The target was an HPt domain-containing protein from Bordetella: MLLDLQTLAELYPDRAGRCQFLRRAVEILRDDRRDLRRALAGRACARAGDLAHRIQGSVAFLTGQPEQAASLLQPLARAIKQGLPPGSQQVQDIAQAHLLALESTIEKTIGELEP

The starting antibody Fv, numbered sequentially along its heavy (H:) and light (L:) chains, was: VH: QVQLVQSGAEVKKPGSSVKVSCKASGGSLSKFGVGWVRQAPGQGLEWVGSVNPFFDTTNYARKFQGRVTITADKSSNIAYMELTSLRFEDTAVYYCAREAFFFGRGPSGYVYMLDAVWGQGTTVTVSS VL: QSALTQPPSASGSPGQSVTISCTGTYNNIGGFDFVSWYQQHAGKVPKLMIFEVSNRPSGVPDRFSGSKSGNTASLTVSGLQAEDEADYYCSSVDYRKNITVFGGGTKLTVL

Computed backbone of the complex, before any changes:
């Protein structure tokens, strides 16, 4: 997934401000991803559902692609509503891998913005 | 950079309605929200409500619920605030302002909040 | 009454520091870092001075600083200058209601 760098530059014209926004973004996204993994492992479906919706909003804004964020997170949200049936591990693993990749993209972008 | 330009002053009678426009230039409204803030003469700032065209949501201050409608047209880059059943107390300067996305600790991990980009204001006078 | 409580006035002499308080609740100040401060000169559009409790937008002098403790946010203006005479408003989001709230404003007088 690619960051919406144009929107970021419109909101934060100054490079230091963009770095600070992205540092906060990756911190929150990483914590939410880890909390989601923990909630899924513990089968805390109400909490997992709340986290999945939160992450979808964060991903939608960061990428500027709400349909793409929905395609990633809605299969997981459906599995959660169904009580995490057998076979839902693949949906969980796909979401985790894409979120990790997004975190890495954010960190790379921060590195490119620093002097 | 991004500028918000509002429609001109309005003089209205009690019981009528007003629709104020807010056009963005130098950037797009599709990725952030528009909030509306009013200021009666000699008074403080009061948030009226907002629209978020990216998430397609609206929120209104309880005081205005039922009398205000806030919309945005992504294709024209214009947001609108319509206030109905006008009263003398609705006499104020009405500002539009950008609501930007902020990450932070909390139940949702993010919010939309007013930032530095404000329109010039639209004076609405309600008199008989 | 305002969701956020500010003193109605504050004053200081040139070169001194003044602190303006903004008291709310856990749901709008204490639990979250979304406090903003606006400066408004008479007849002018409000200008964002501080966002996210303590961050200054580009172009705002570093003599303006923000902080919070518990349910109270503070704006400190150091090295007070005549042009700092204005109304100051705090703002935040009430997280349960998904609304923006303002303080009642503080008129800062430079003596």
């Amino acid at each position: 997934m690619l960051l919406d760098l144009q929107t970021l530059a419109e909101l934060y014209p100054d490079r230091a401000g963009r770095c600070q926004f992205l540092r906060r973004a990756v911190e929150i996204l990483r914590d939410d991803r880890r909390d989601l993994r923990r909630a899924l492992a513990g089968r805390a479906c109400a909490r997992a559902g709340d986290l999945a919706h939160r992450i979808q909003g964060s991903v939608a804004f960061l990428t500027g692609q709400p349909e793409q964020a929905a395609s990633l997170l809605q299969p997981l949200a459906r599995a959660i509503k169904q009580g995490l049936p057998p076979g839902s591990q693949q949906v969980q693993d796909i979401a985790q891998a894409h979120l990790l990749a997004l975190e890495s993209t954010i960190e790379k972008t921060i590195g490119e913005l620093e002097p | 950079q991004v500028q918000l330009v509002q429609s001109g002053a309005e003089v209205k009678k009690p019981g009528s309605s007003v629709k104020v426009s807010c056009k963005a230039s130098g950037g797009s409204l599709s990725k952030f929200g528009v909030g509306w803030v009013r200021q009666a003469p000699g008074q403080g700032l009061e948030w009226v409500g907002s629209v978020n065209p990216f998430f397609d949501t609206t929120n209104y201050a309880r005081k205005f619920q039922g009398r205000v409608t806030i919309t945005a047209d992504k294709s024209s880059n214009i947001a609108y605030m319509e206030l109905t059943s006008l009263r003398f107390e609705d006499t104020a300067v009405y500002y539009c302002a950008r609501e930007a996305f902020f990450f932070g600790r909390g139940p949702s991990g993010y919010v939309y909040m007013l930032d530095a980009v404000w329109g010039q204001g639209t004076t609405v006078t309600v008199s008989s | 009454q305002s969701a956020l409580t500010q003193p109605p006035s504050a004053s200081g002499s040139p070169g001194q520091s003044v602190t303006i308080s903004c008291t709310g609740t856990y749901n709008n100040i204490g639990g979250f870092d979304f406090v903003s401060w606006y400066q408004q000169h008479a007849g002018k559009v409000p200008k964002l001075m501080i966002f996210e409790v303590s961050n200054r937008p580009s172009g705002v002098p570093d003599r303006f600083s923000g902080s919070k403790s518990g349910n109270t946010a503070s704006l400190t203006v150091s090295g007070l200058q005549a042009e700092d005479e204005a109304d100051y408003y705090c703002s935040s989001v009430d997280y349960r209601k998904n609304i923006t709230v303002f303080g009642g404003g503080t008129k800062l007088t430079v003596l």

All structures and effects on binding described here are plausible estimates from structure prediction, and none was measured.

The first design, H:F101P/H:F102D, was predicted to destabilize the complex severely. In the starting Fv, H:F101 in CDR-H3 lay against target F21 and F61 and made a backbone hydrogen bond to target Y12, which H:F102 only grazed. The variant could not be placed reliably. Proline lacks an amide hydrogen and restricts the backbone, while aspartate brings charge to a largely nonpolar patch, so either could have been responsible.

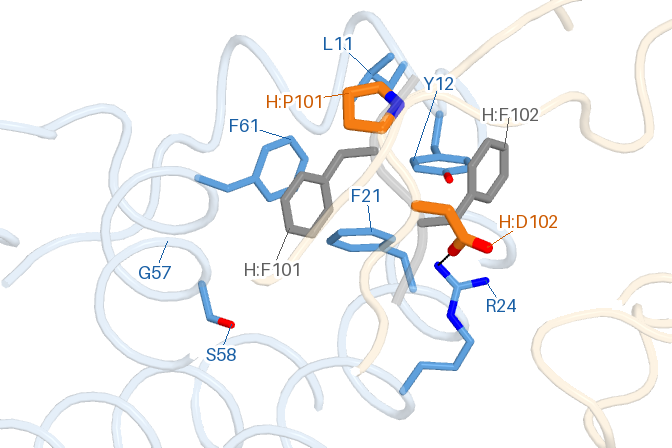
H:F101P/H:F102D near target Y12, F21 and F61, with old side chains in gray, new ones in orange and target residues in blue. Throughout, dashed lines are the polar contacts of just the one model drawn; only those that persist from model to model count as bonds in the text.

Predicted affinity increased with H:K31R/L:N55K, which became the parent for further substitutions. In CDR-H1, H:R31 kept the lysine's salt bridge to target D4 and its contact with T7, and added a hydrogen bond to the target backbone at F61. In CDR-L2, L:K55 gave up the asparagine's hydrogen bond to target Q20. Arginine's branched head can donate to several partners, but the gain could not be assigned to either substitution.

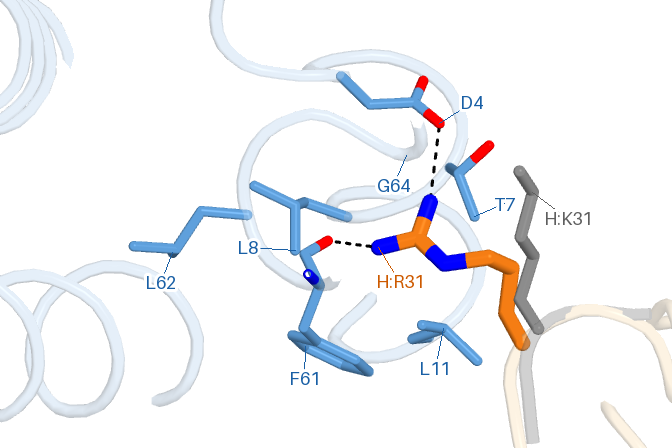
H:K31R with target D4, T7 and F61.

H:F54Y, in CDR-H2, was far inferior to the parent by the score. The phenylalanine had rested on target A60, F61, G64 and P66, whereas the tyrosine reached only P66. The hydrogen bond from H:R31 to target F61 also disappeared. The added hydroxyl probably could not be accommodated on this close-fitting, nonpolar surface and displaced the ring.

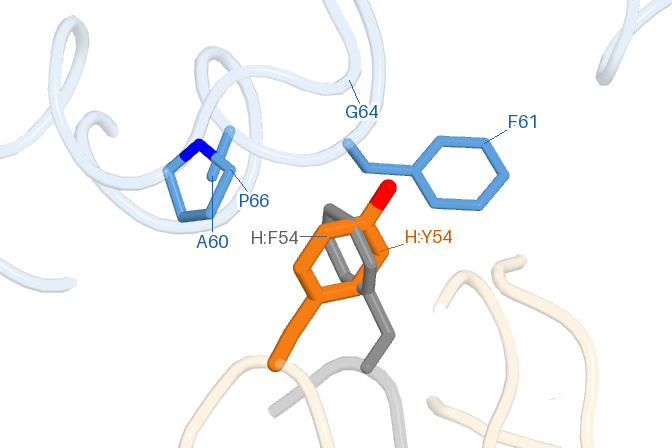
H:F54Y with target A60, F61, G64 and P66.

The pair H:F55M/H:S108I was predicted to be deleterious. H:F55 in CDR-H2 had covered target G57, but methionine found no lasting partner, and CDR-H3 position 108 stayed at the fringe of target R54 with either side chain. The hydrogen bond from H:F101 to target Y12 was also lost. A flat ring may suit the exposed helix surface at a glycine better than a flexible chain does.

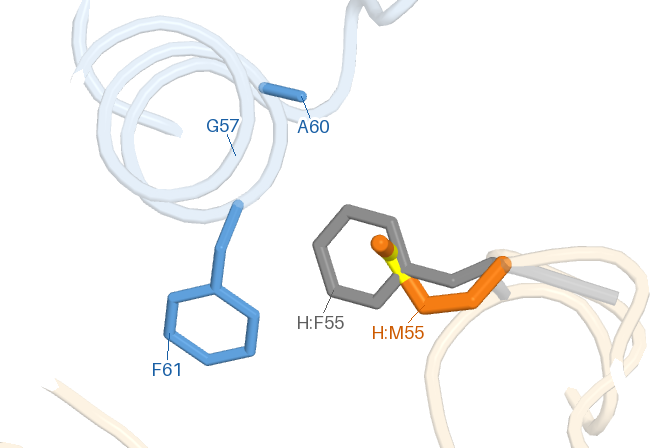
H:F55M with target G57, A60 and F61.

With H:F103L/H:Y110S, both in CDR-H3, predicted affinity decreased sharply. H:F103 had occupied a pocket formed by target F21, R24, A25, I28, S58 and L62, and H:Y110 had lain against target G57. No dependable binding mode emerged for the variant. Leucine may have underfilled the pocket, although the simultaneous loss of the tyrosine ring could also have mattered.

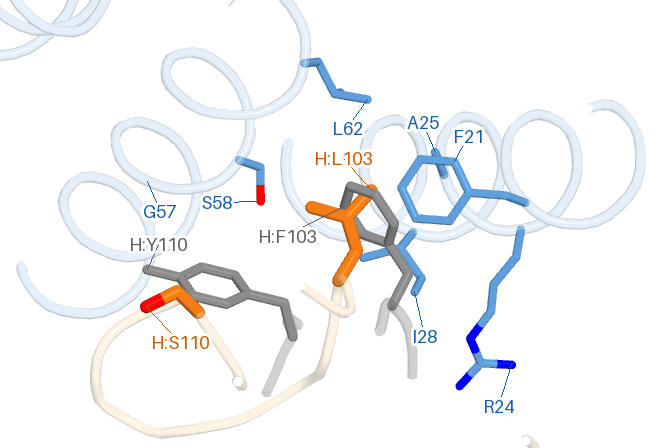
H:F103L/H:Y110S with target F21, I28, G57 and L62.

H:A100L was predicted to stabilize the complex greatly and was carried forward. The CDR-H3 alanine had made no persistent contact, whereas leucine reached target L11 and Y12. H:F102 also settled against target Y12, H:F55 gained target F61 and L:K55 formed a hydrogen bond to target Q20, while H:Y110 left target G57. The larger side chain apparently buried nonpolar surface that alanine had left uncovered.

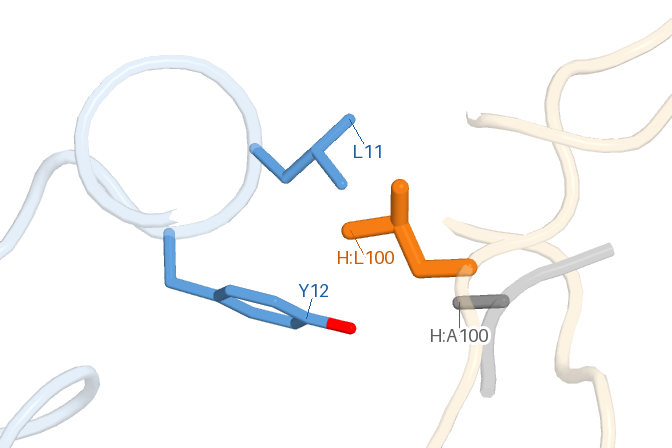
H:A100L with target L11 and Y12.

A large decrease in predicted affinity followed H:R31D/H:F103V. The model could not settle on a placement, so the new contacts were unknown. Aspartate replaced the positive partner of target D4 with a like charge, and valine was probably too short for the pocket that H:F103 had filled between target F21, I28 and L62. The two effects could not be separated.

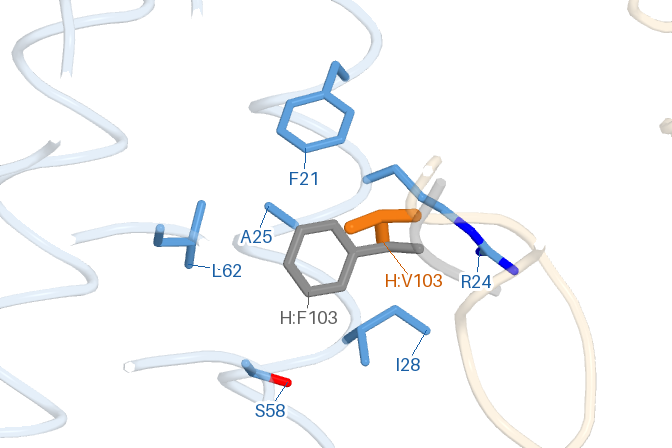
H:F103V, laid onto the earlier design's pose, with target F21, I28 and L62.

H:N52S/H:F101L was superior by the score and became the new parent. CDR-H2 position 52 had no sustained contact before or after, and H:L101 reproduced the phenylalanine's contacts with target Y12, F21 and F61. In CDR-L2, L:E52 gained a salt bridge to target R24, while L:K55 lost its hydrogen bond to target Q20. An aromatic ring was evidently unnecessary at H:101, but the contacts at the substituted positions did not explain the gain.

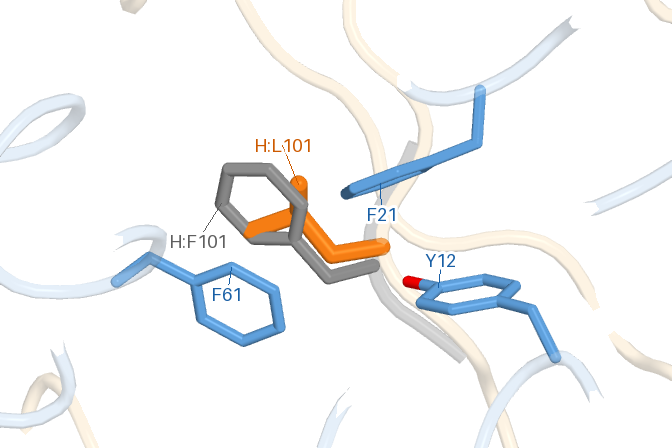
H:F101L with target Y12, F21 and F61.

The combination H:R31K/L:F34L was predicted to be neutral, and the parent was retained. H:K31 released target D4 and the F61 backbone, but hydrogen-bonded to target T7 and formed a salt bridge with E10. In CDR-L1, L:F34 had only brushed target R24, and leucine made no regular contact. H:R105 lost its salt bridge to target D31. One acidic partner seemed able to stand in for another at H:31.

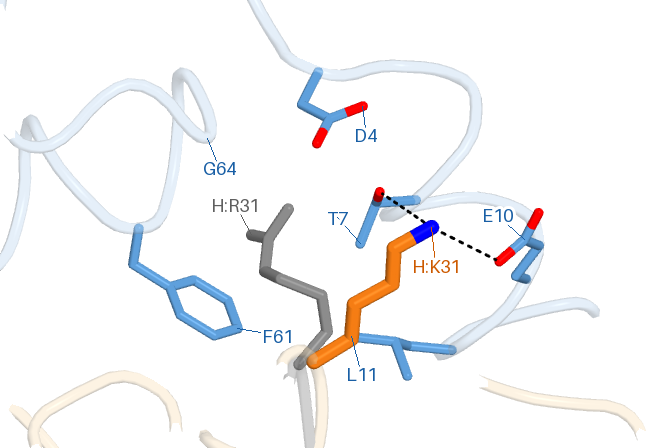
H:R31K with target D4, T7, E10 and F61.

H:R31F was predicted to be strongly deleterious. The ring lay against target T7 and L11 but could replace neither the salt bridge to D4 nor the hydrogen bond to F61, and H:F102 lost its hold on target Y12. Added nonpolar contact apparently did not compensate for removing a positive charge near the target's acidic residues.

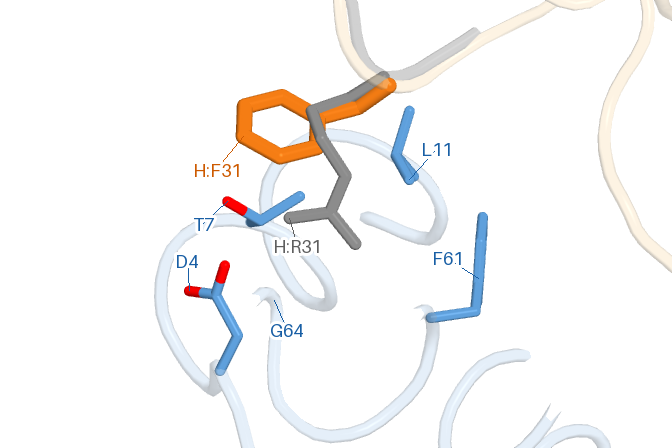
H:R31F with target D4, T7, L11 and F61.

For H:R31K/H:L101A, the score was far inferior to the parent's. H:K31 contacted target T7 but formed no salt bridge. H:A101 kept the backbone hydrogen bond to target Y12 and the contact with F61, but no longer reached F21. H:F103 and H:R105 gained contacts, while the links from H:P107 to target R54 and from L:E52 to target R24 broke. Because lysine had been tolerated earlier, the shortened side chain at H:101 was the likelier cause.

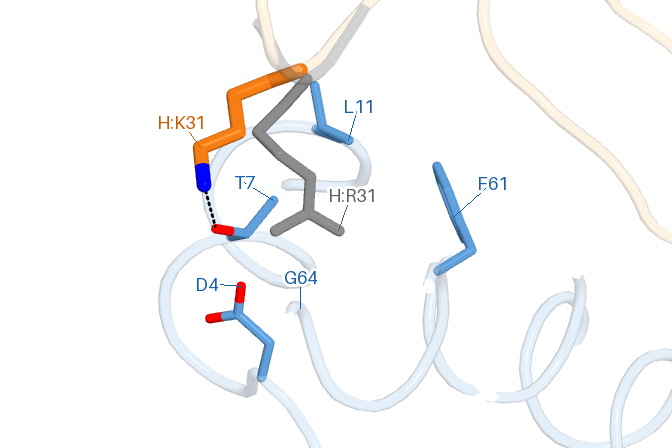
H:R31K with target D4, T7 and F61.

The CDR-H3 substitutions H:R98L/H:L100I were predicted to destabilize the complex markedly. H:R98 had been in marginal contact with target L11, and leucine there had no steady partner. H:I100 still touched target Y12 but missed L11, and H:F102 also lost Y12. Isoleucine branches closer to the backbone than leucine and may have fitted less well, though the arginine could also have supported the loop's shape.

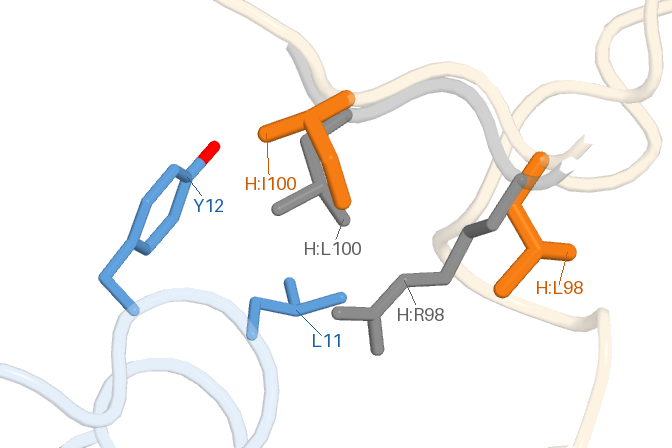
H:R98L/H:L100I with target L11 and Y12.

Predicted affinity decreased steeply with H:F54V/L:F34N. In this parent, H:F54 contacted target A60 and F61, of which valine kept only F61. H:F55 also lost target F61, and H:G106 lost its backbone hydrogen bond to target R54. L:N34 gave up only a glancing contact with target R24. Since replacing L:F34 had been tolerated before, the smaller side chain at H:54 was the more plausible cause.

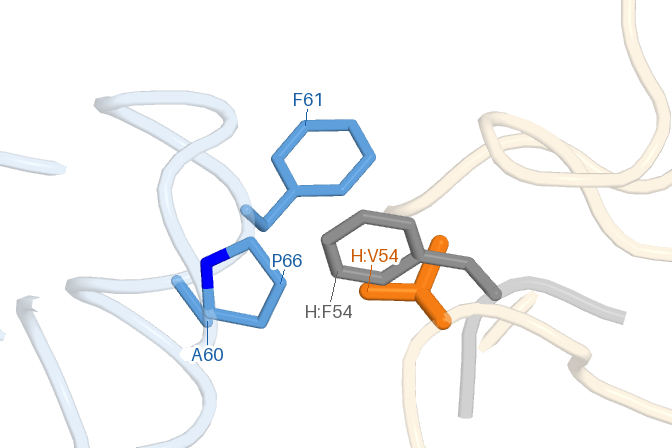
H:F54V with target A60, F61 and P66.

H:F103G/L:E52T was predicted to be highly deleterious, and no convincing complex was obtained. Glycine removed the whole side chain from the pocket around target F21, I28 and L62, and threonine removed the charge that had paired with target R24. Every design with a smaller residue at H:103 had now lost a well-defined pose. This suggested an anchoring role, although each had carried a second substitution.

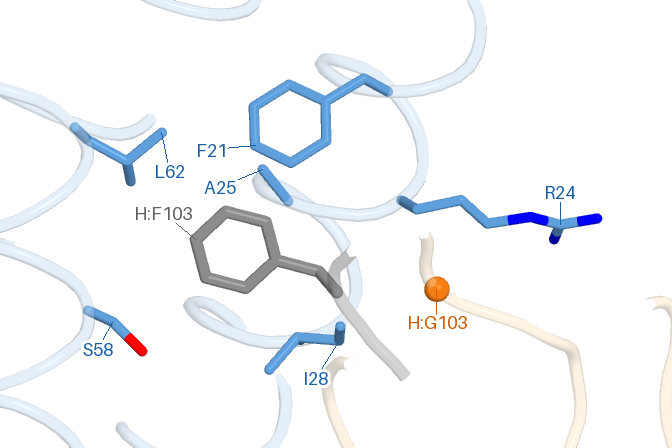
H:F103G with target F21, R24, I28 and L62.

H:L101F/H:P107D left predicted affinity essentially unchanged, so the parent was kept. The restored phenylalanine made the same contacts with target Y12, F21 and F61 as leucine. In CDR-H3, H:D107 lost the proline's backbone hydrogen bond to target R54 and formed no salt bridge, despite its complementary charge. Leucine and phenylalanine appeared interchangeable at H:101, hinting that H:N52S had contributed to the earlier gain.

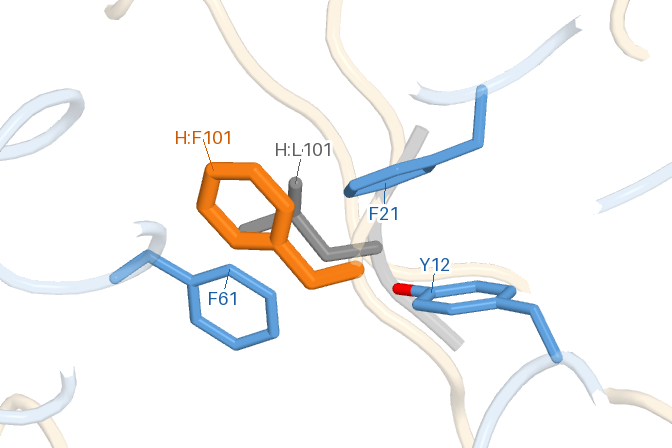
H:L101F with target Y12, F21 and F61.

By the score, H:S108V/H:Y112K was greatly inferior. Valine, like serine, remained at the edge of target R54. H:Y112 in CDR-H3 had lightly touched target F61, which lysine did not, and H:R31 gained a hydrogen bond to target T7. These small contact changes did not account for the loss, which may have arisen within the loop itself.

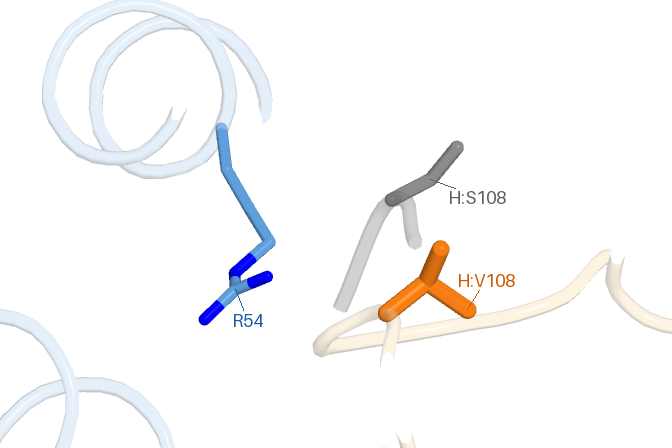
H:S108V with target R54.

On its own, H:R31K was predicted to be neutral and was not adopted. Lysine kept the contact with target T7 and paired with E10, in place of arginine's links to D4 and F61. Either basic residue therefore served in this background, which supported H:L101A as the main cause of the loss with H:R31K/H:L101A. It also cast doubt on arginine as the source of the early gain with H:K31R/L:N55K.

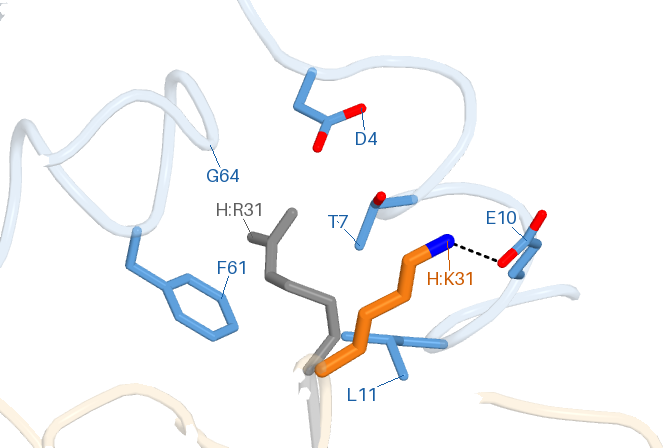
H:R31K with target D4, T7, E10 and F61.

The best design overall carried H:K31R/H:N52S/H:A100L/H:F101L/L:N55K. It was far superior to the starting Fv by the score, and its interface was predicted with confidence.

Its sequence was: VH: QVQLVQSGAEVKKPGSSVKVSCKASGGSLSRFGVGWVRQAPGQGLEWVGSVSPFFDTTNYARKFQGRVTITADKSSNIAYMELTSLRFEDTAVYYCARELLFFGRGPSGYVYMLDAVWGQGTTVTVSS VL: QSALTQPPSASGSPGQSVTISCTGTYNNIGGFDFVSWYQQHAGKVPKLMIFEVSKRPSGVPDRFSGSKSGNTASLTVSGLQAEDEADYYCSSVDYRKNITVFGGGTKLTVL

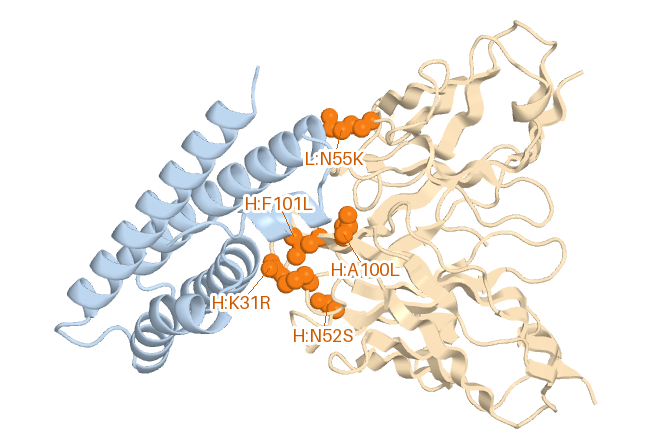
The whole final complex, with the target in pale blue, the binder in pale orange and side chains that differ from the start as orange spheres.

Overall, the predictions favored a nonpolar core built from CDR-H3 and CDR-H2. H:F103 filled the pocket lined by target F21, R24, A25, I28, S58 and L62, and leucine or phenylalanine at H:101 covered target F21 and F61 while its backbone bonded to Y12. Leucine at H:100, the only single substitution predicted to be beneficial, covered target L11 and Y12, flanked by H:F32 on L11 and H:F102 on Y12. Phenylalanines at H:54 and H:55 lay over target G57, A60 and F61.

Around this core, the predictions favored arginine or lysine at H:31, facing target D4 or E10. L:E52 paired with target R24, H:R105 paired with target D31, and the backbone of H:G106 and H:P107 bonded to target R54, although the H:R105 and H:P107 links could each be lost at little predicted cost.

The clearest substitutions to avoid were tyrosine at H:54, phenylalanine at H:31 and alanine at H:101. Smaller residues at H:54 or H:103, aspartate at H:31, methionine at H:55, isoleucine at H:100 and branched nonpolar residues at H:108 were also disfavored, as were H:R98L, H:Y112K and H:F101P/H:F102D, but only in paired substitutions that left their individual effects uncertain.